# Reading a nanobody interface on GspH, one edit at a time

A glutamate is the most distinctive residue of this site. It offers a negative charge in a neighborhood made up largely of threonines, phenylalanines and other uncharged side chains. The target is the type II secretion system protein GspH from unclassified Nitrosomonadales, and the binder is a nanobody, a single antibody domain that makes contact mostly through three loops, CDR1 to CDR3.

Target sequence: MVIAGIMLGMVSFNAMPDDRQALQHDAQRIALLLQLARDEAIVRNRPIAFEAEADRYRFLLHDENTWQILKQDDLLREREFKRFPVTFSITPPLIGQTTPLRIIFGREPVDKPFVLTLAVGDAQAAIRADGIGHFTVE

Starting binder sequence: EVQLVESGGGLVQPGGSLRLSCAASDYTVSLDLMGWYRQAPGKGREFVAAIDYNGKPYYADSVKGRFTISRDNSKNTVYLQMNSLRAEDTAVYYCAAIILGGALFGYWGQGTQVTVSS

Backbone model:
Amino acid sequence: MVIAGIMLGMVSFNAMPDDRQALQHDAQRIALLLQLARDEAIVRNRPIAFEAEADRYRFLLHDENTWQILKQDDLLREREFKRFPVTFSITPPLIGQTTPLRIIFGREPVDKPFVLTLAVGDAQAAIRADGIGHFTVE
Amino acid sequence: EVQLVESGGGLVQPGGSLRLSCAASDYTVSLDLMGWYRQAPGKGREFVAAIDYNGKPYYADSVKGRFTISRDNSKNTVYLQMNSLRAEDTAVYYCAAIILGGALFGYWGQGTQVTVSS
Repeated sequence: MVIAGIMLGMVSFNAMPDDRQALQHDAQRIALLLQLARDEAIVRNRPIAFEAEADRYRFLLHDENTWQILKQDDLLREREFKRFPVTFSITPPLIGQTTPLRIIFGREPVDKPFVLTLAVGDAQAAIRADGIGHFTVE
Repeated sequence: EVQLVESGGGLVQPGGSLRLSCAASDYTVSLDLMGWYRQAPGKGREFVAAIDYNGKPYYADSVKGRFTISRDNSKNTVYLQMNSLRAEDTAVYYCAAIILGGALFGYWGQGTQVTVSS
């Protein structure tokens, strides 16, 4: 019996999702978390920032003139991307932006709209923010 | 326009070392994430290592502990020290970069061949 092992041997039982599937999952989660972070900034009356590096992202709370990691929050905690390195593009561009990317949500219910594009390998995903609380993955 | 120029590839025996360099042609442009990808014959392009503007490195599991990435921001140059080379490291190595300000990888070198043969 033949070559079933080769065909299945090219596929691990625990095969990692392809870059596109992994990135889409991360983008969908991030869109939900951005909405939560924006709402929390208003509720707490304190700015909240989304901050991303090539392998992970986190949320920071601006309190006492410093940015503090929201490590106690089960939803707004630091997470690793499923695949890396993830690269970012934001439209319109942020002046002076470097890695890590930082997007700040103020205490007001109206923000600037943007499109955040994420990429890994040949895969891309975009998150559109309309500036009034809606975040959609494209 | 930024052009990336790789150097340092070559033929080496298993267990040997090579040091790759990649320099940007335009020093007026600051680069953010810089890194290396590789492509073996008949395979897709595979991530190897990257280093961000602040010097934080990122490595694929297959090279962690053997390869070291570093950069010189004043020269827009990235280096890849490859130690303990194996036959499976044989590939064309491509330099890649993003300009400061968060663009996607928009700059790629032409590649440099690394061959590890017994």

Both chains are numbered sequentially from their first residue. Every structure and every verdict below was computed, not measured, so whether any of these designs really binds is unknown.

The glutamate is the target's Glu53. In the starting model, the binder's Lys56 formed salt bridges with it and with the target's Asp55, while the binder's Tyr58 lay against Ala54, Asp55 and Phe84 of the target. The binder's Asp32 hydrogen-bonded to the target's Thr99, and its Asn54 bonded to that residue's backbone. In CDR3, the binder's Leu104 covered Phe88, Ser89, Thr117, Ala119 and Gln124 of the target, with Ile98 and Phe105 against Thr87. Framework residue Phe47 rested on the target's Phe84 and Pro85.

Each round tested one or two edits to the binder against the baseline, meaning the best design up to that point.

## Round 1: D32N

This edit replaced the CDR1 aspartate with asparagine, and it ranked far worse than the baseline, which stayed unchanged. Asp32 had hydrogen-bonded to the target's Thr99. With Asn32, the model did not settle on a reliable placement, so its new contacts cannot be read. The two side chains are nearly the same size, so the missing negative charge is the likelier problem.

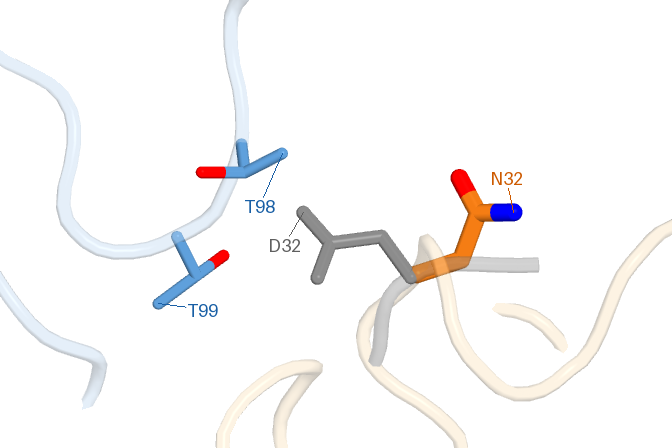
Close-up of D32N laid onto the earlier design's pose, with the old side chain gray, the new one orange, and the target's Thr98 and Thr99 blue. Each close-up shows one of several predicted models, with close polar atoms joined by dashes; a bond that most other predictions lack is treated as absent in the text.

## Round 2: Y58N + G102D

The pair put asparagine in CDR2 and aspartate in CDR3. It was strongly disfavored by the calculation, and the baseline was kept. Tyr58 had covered the target's Ala54, Asp55 and Phe84, whereas Gly102 had only brushed Phe88 and Ser89. No trustworthy arrangement emerged for either new residue. Losing the broad aromatic ring at 58 may have hurt, but the two edits were not separated.

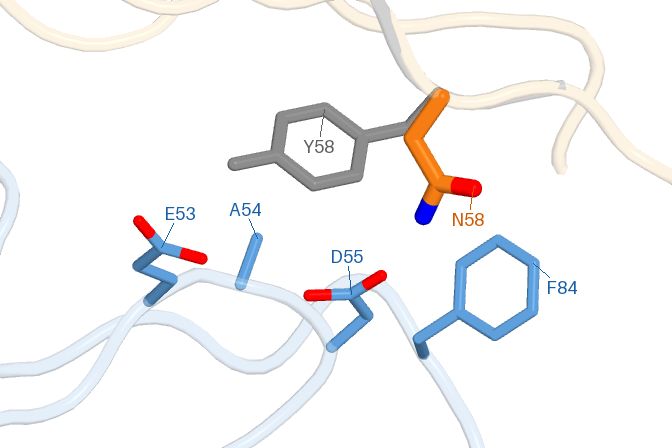
Close-up of Y58N laid onto the earlier design's pose, with the target's Glu53, Ala54, Asp55 and Phe84.

## Round 3: Y58E + L104E

Here glutamate replaced both a CDR2 tyrosine and a CDR3 leucine. The double variant was a much poorer predicted binder, so the baseline did not move. Tyr58 had rested on Ala54, Asp55 and Phe84 of the target, and Leu104 on the patch from Phe88 to Gln124. Again the modelled placement was too uncertain to show what replaced those contacts. Two nonpolar surfaces were lost together, which may explain the drop without dividing the blame.

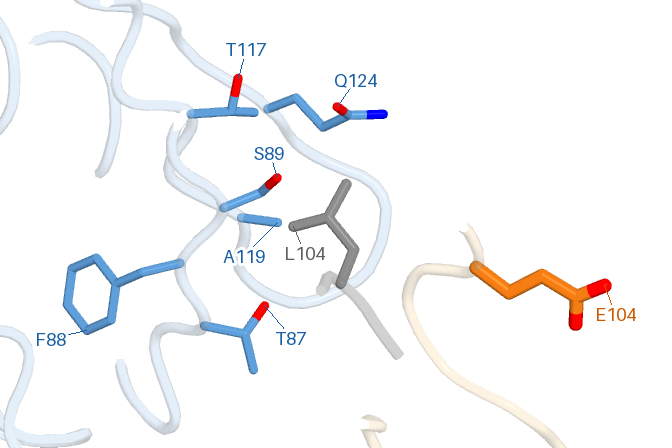
Close-up of L104E laid onto the earlier design's pose, with the target's Thr87, Phe88, Ser89, Thr117, Ala119 and Gln124.

## Round 4: L104R

Arginine replaced leucine at 104, this time as a single edit. The calculation expected affinity to be about the same, and the baseline was retained. The binder shifted on the target. Leu104's broad coverage gave way to packing on Ala119 and a hydrogen bond to Gln124, while the binder's Ala103 gained a backbone hydrogen bond to Thr87 and packing on Ser89. These new polar contacts may have offset the lost nonpolar ones.

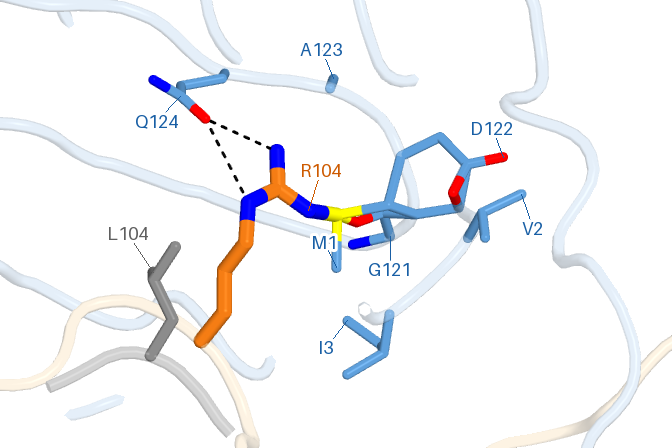
Close-up of L104R with the old binder laid onto the new pose, and the target's Met1, Val2, Ile3, Gly121, Asp122, Ala123 and Gln124.

## Round 5: L104E

Glutamate at 104, now without the change at 58, was expected to reduce affinity, and the baseline stood. The drop was plain, though smaller than the one seen when Y58E came along. Leu104's contacts with Phe88, Ser89, Thr117, Ala119 and Gln124 of the target had no dependable replacement in the model. Since arginine had roughly held its ground here, a negative charge in particular seems to suit this spot poorly.

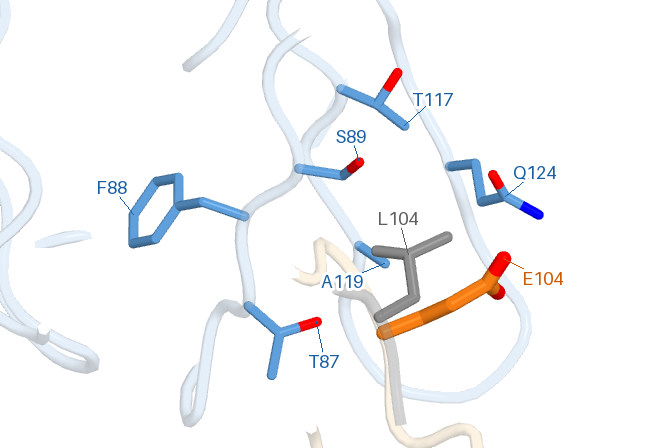
Close-up of L104E laid onto the earlier design's pose, with the target's Thr87, Phe88, Ser89, Thr117, Ala119 and Gln124.

## Round 6: L100Q + L104R

This pair joined glutamine at 100 to the arginine already seen at 104. It ranked better and became the new baseline. Leu100 had only grazed the target's Gln97 and Thr98; Gln100 packed on Thr98. Arg104 hydrogen-bonded to the backbone of Gly121 and Asp122, and the binder's Asp32 gained packing on Thr98. Asn54 lost its bond to Thr99's backbone. Because L104R alone had made little difference, the polar Gln100 probably contributed, at least alongside Arg104.

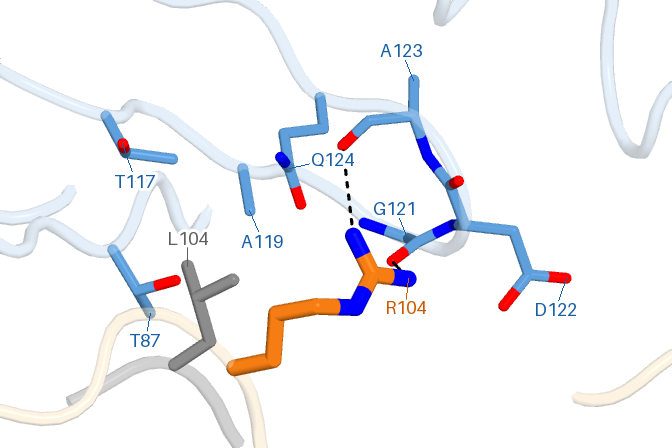
Close-up of L104R, with the target's Thr87, Thr117, Ala119, Gly121, Asp122, Ala123 and Gln124.

## Round 7: S30I + D52S

Isoleucine entered CDR1 and serine entered CDR2. Together they were favored by the calculation, and both were carried forward. Ser30 had made no steady contact, and Ile30 only touched the target's Thr98 lightly. Ser52 kept Asp52's packing on Thr99. Elsewhere, the binder's Tyr58 gained a hydrogen bond to Glu53 and Gln100 gained one to the backbone of Gly96, while Lys56 lost its salt bridge with Asp55. The direct contacts changed so little that they do not explain the gain or show which edit mattered.

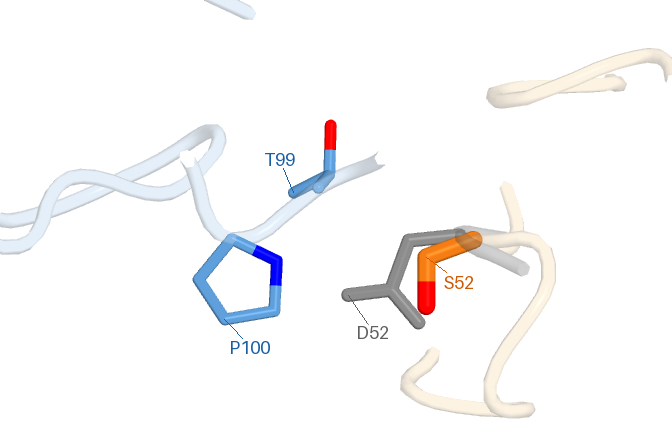
Close-up of D52S, with the target's Thr99 and Pro100.

## Round 8: I98V

Valine took the place of isoleucine at the start of CDR3. The variant was a better predicted binder and became the baseline. Ile98 had packed on the target's Thr87, and the shorter Val98 touched it only lightly. Meanwhile the binder's Phe105 gained packing on Thr87, and Ala103 gained packing on Thr117. Trimming the side chain may have let its neighbors sit closer.

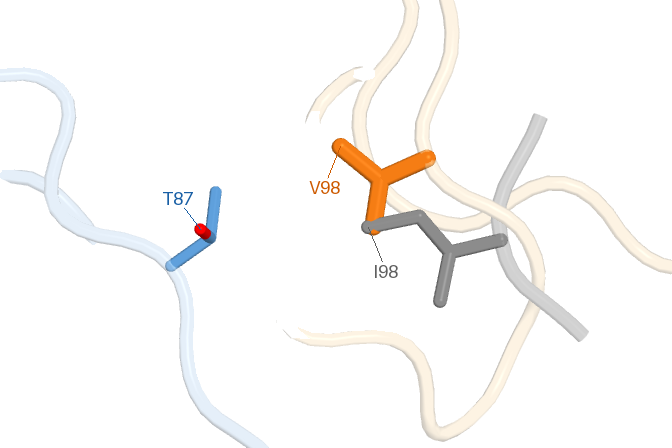
Close-up of I98V, with the target's Thr87.

## Round 9: D32Y + A103V

Tyrosine at 32 and valine at 103 were tried together. The result ranked far worse, leaving the baseline in place. Asp32 had packed on the target's Thr98 and Thr99 and hydrogen-bonded to Thr99's side chain and backbone; Tyr32 kept only packing on Thr99. Val103 preserved Ala103's contacts and added Phe88. Phe105 lost its hold on Thr87. The missing hydrogen bonds at 32 are a plausible cause, although the pair leaves some doubt.

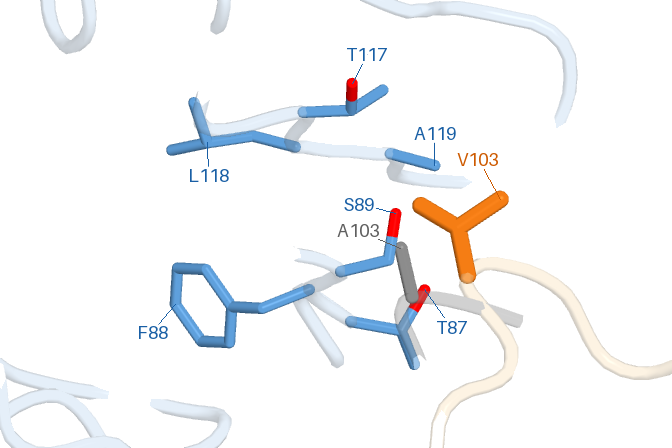
Close-up of A103V, with the target's Thr87, Phe88, Ser89, Thr117, Leu118 and Ala119.

## Round 10: D32E + F105Y

Glutamate at 32 kept the acid but lengthened it, and tyrosine at 105 added a hydroxyl to the ring. The calculation strongly disfavored the combination, and the baseline survived. Glu32 retained both hydrogen bonds to the target's Thr99 but lost packing on it. Phe105 had packed on Pro85 and Thr87, while Tyr105 only grazed Pro85. The binder also shifted, and Gln100 lost its contacts with Gly96. Either edit could have upset this fit.

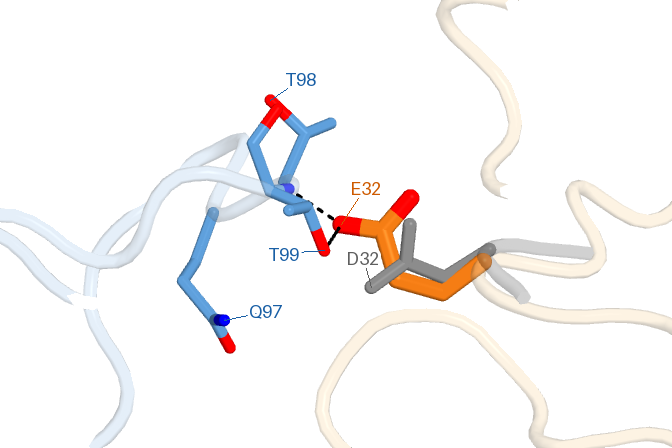
Close-up of D32E, with the target's Gln97, Thr98 and Thr99.

## Round 11: G102F + A103M

Two larger side chains, phenylalanine and methionine, entered CDR3 side by side. They made a much poorer predicted binder, so neither was kept. Phe102 touched the target's Phe88 and Ser89 as lightly as Gly102 had. Met103 kept Ala103's contacts and added Phe88 and Ala119, yet the binder's Phe105 lost its packing on Pro85 and Thr87. The added bulk may have pushed Phe105 away, but the edits cannot be told apart.

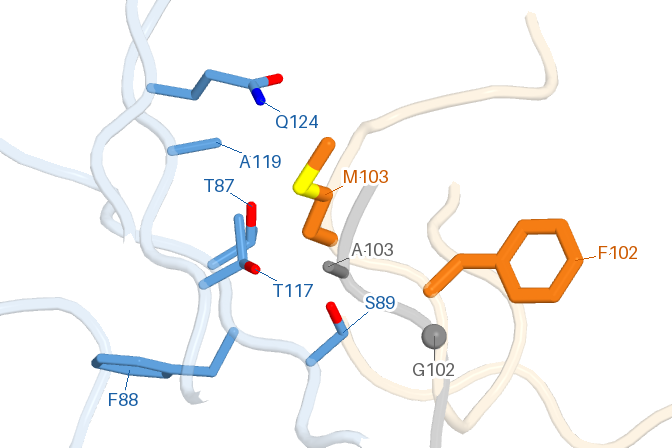
Close-up of A103M and G102F, with the target's Thr87, Phe88, Ser89, Thr117, Ala119 and Gln124.

## Round 12: Y58R

Arginine replaced tyrosine at 58, with nothing else altered. Affinity was expected to fall sharply, and the baseline was unchanged. Tyr58 had hydrogen-bonded to the target's Glu53 and packed on Ala54 and Asp55. The model placed the binder differently, with Arg58 forming salt bridges to Asp55 and Glu80 but lying near the like-charged Arg56. New salt bridges evidently did not make up for the change; the loss of the aromatic ring is a likely reason.

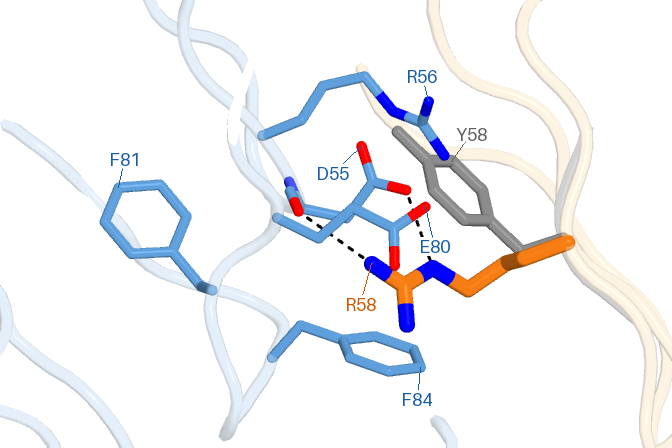
Close-up of Y58R with the old binder laid onto the new pose, and the target's Asp55, Arg56, Glu80, Phe81 and Phe84.

## Round 13: R104G

Glycine removed the entire arginine side chain at 104. The edit ranked better and set a new baseline. Arg104's hydrogen bonds to Gln124 and to Gly121's backbone disappeared. In exchange, Gly104 made a backbone hydrogen bond to the target's Thr87, and the binder's Gly101 made backbone bonds to Ser89 and Gln97. Ala103 gave up its own bond to Thr87 but gained packing on Phe88. A residue this small may have let the loop's backbone come closer.

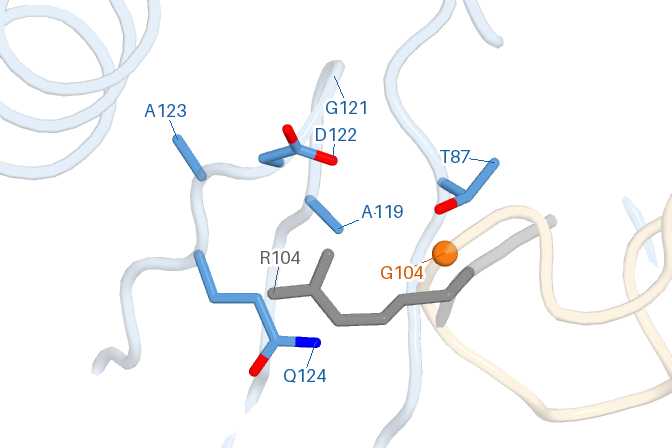
Close-up of R104G, with the target's Thr87, Ala119, Gly121, Asp122, Ala123 and Gln124.

## Round 14: Y59L

Leucine was tried at 59, next to the important Tyr58. The calculation saw no real difference, and the baseline was kept. Both Tyr59 and Leu59 made only slight contact with the target's Phe84. With so little interface at stake, a nearly flat result is unsurprising.

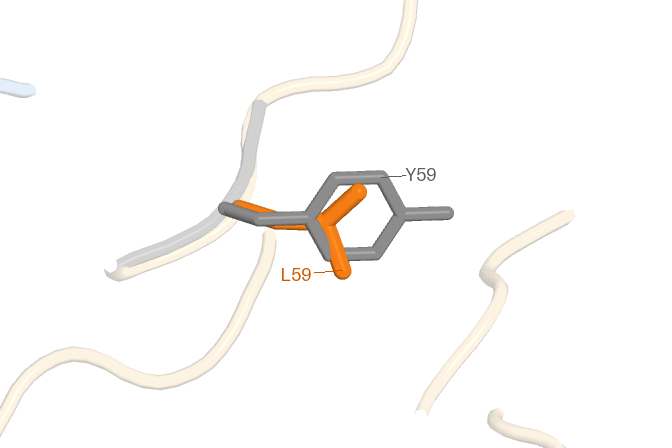
Close-up of Y59L, where no target residue is close enough to be drawn.

## Round 15: A103Y

Tyrosine replaced the small alanine at 103. It ranked about level with the baseline, which was not replaced. Tyr103 kept Ala103's packing on Phe88, Ser89 and Thr117 of the target and extended it to Ala119 and Gln124. The binder's Gly101, however, lost its backbone bond to Gln97. The wider contact and the lost bond may have roughly cancelled.

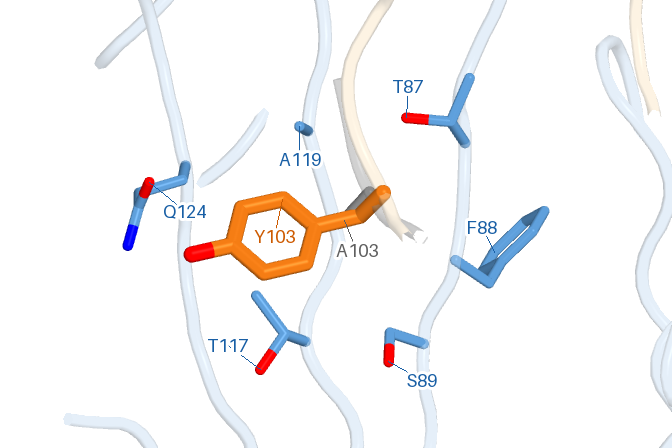
Close-up of A103Y, with the target's Thr87, Phe88, Ser89, Thr117, Ala119 and Gln124.

## Round 16: G102P + G104R

Proline at 102 was paired with a return to arginine at 104. This variant was a far poorer predicted binder, and the baseline held. The binder took up a different placement. Pro102 lightly touched the target's Glu53 and Pro100 instead of Thr87, Phe88 and Ser89. Arg104 formed salt bridges with Glu53 and Asp55 but crowded the like-charged Arg56, and Gly104's backbone bond to Thr87 was gone. The rigid proline may have disturbed the loop, though the edits were not tested apart.

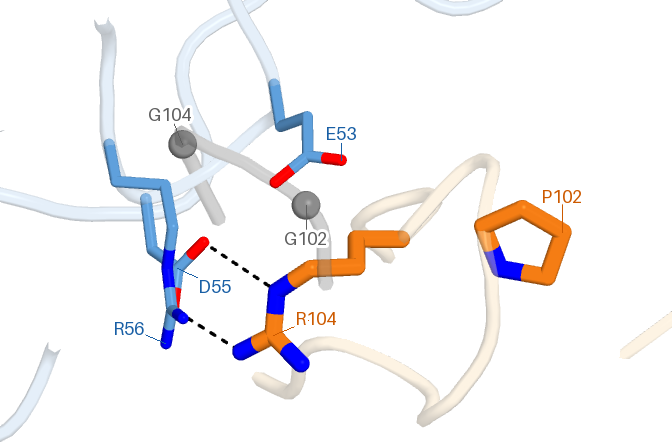
Close-up of G104R and G102P with the old binder laid onto the new pose, and the target's Glu53, Asp55 and Arg56.

## Round 17: K56R + Y59S

One basic residue replaced another at 56, while serine shortened position 59. The pair was neither favored nor disfavored to any clear degree, so the baseline stayed. Lys56 had a salt bridge with the target's Glu53; Arg56 of the binder kept it and added one with Asp55, but also came near the target's own Arg56. Ser59 still only skimmed Phe84. The extra attraction and the nearby like charge may have balanced out.

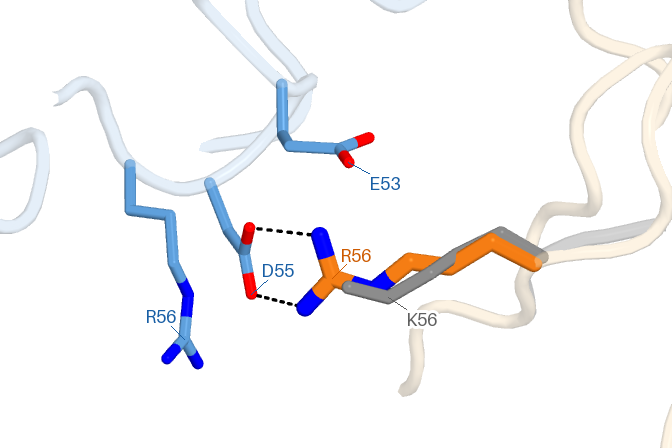
Close-up of K56R, with the target's Glu53, Asp55 and Arg56.

## Round 18: G102V

Valine was placed at 102 as a single edit. Its predicted affinity was about equal to the baseline's, and the edit was not adopted. Val102 lightly touched the target's Phe88 and Ser89, much as Gly102 had. The binder's Phe105 gained packing on Thr87, but Gly101 lost its backbone bonds to Ser89 and Gln97, and Ala103 lost packing on Ser89. Gains and losses may have offset one another.

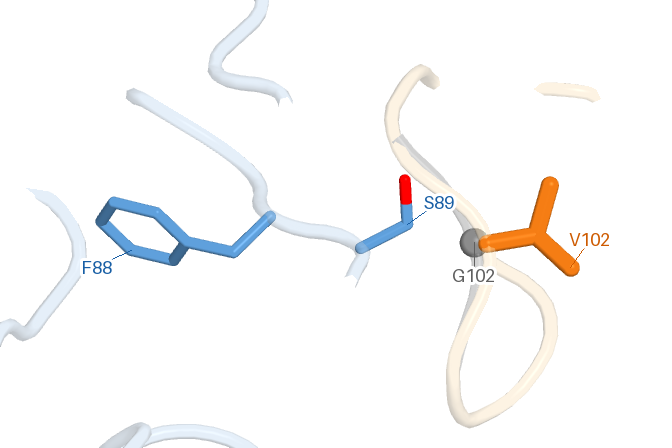
Close-up of G102V, with the target's Phe88 and Ser89.

## The overall best design

The best design was the one set in Round 13. It carried S30I, D52S, I98V, L100Q and glycine at 104 in place of the original leucine. It ranked far better than the starting binder, and its predicted interface was confident.

Final binder sequence: EVQLVESGGGLVQPGGSLRLSCAASDYTVILDLMGWYRQAPGKGREFVAAISYNGKPYYADSVKGRFTISRDNSKNTVYLQMNSLRAEDTAVYYCAAVIQGGAGFGYWGQGTQVTVSS

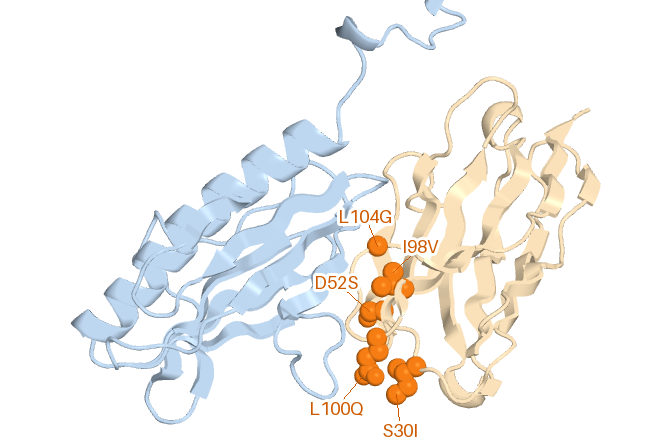
The whole final complex, with the target pale blue, the binder pale orange, and the side chains that differ from the start shown as orange spheres.

## What this target wants from a binder

The predictions favor a short acid at binder position 32, where aspartate can hydrogen-bond to the target's Thr99. Removing its charge with asparagine was costly on its own; tyrosine and the longer glutamate also failed, but only in pairs. At 58 they favor tyrosine, which packs beside the target's Ala54 and Asp55 and can bond to Glu53. Arginine there did badly alone, and asparagine and glutamate did badly in company. A basic residue at 56 suits Glu53, with lysine and arginine looking interchangeable in the one paired test.

CDR3 appears to want closeness more than bulk. Valine at 98 was preferred to isoleucine. Glycine at 104 was preferred to arginine, and glutamate there is best avoided. Polar glutamine at 100 looks useful against the target's Gly96 and Thr98, although it was tested only with arginine at 104. Gly101 was never edited, but its backbone bonds to Ser89 and Gln97 are worth protecting.

At 103, alanine was sufficient and tyrosine was tolerated, while valine and methionine appeared only in losing pairs. At 102, valine was tolerated, but aspartate, phenylalanine and proline all belonged to pairs that fell sharply, so caution is sensible. Phenylalanine at 105 is the safer choice near Pro85, since tyrosine was tried only alongside D32E. Phe47, against Phe84 and Pro85, was never tested. Position 59 looks free to vary. Isoleucine at 30 and serine at 52 are favored as a pair, with their separate contributions unknown.

The broadest caution is that extra contacts or salt bridges did not guarantee a better prediction. Edits that cost the binder its fit around Thr87, Thr99 or Glu53 often ranked worse, even when they gained something elsewhere.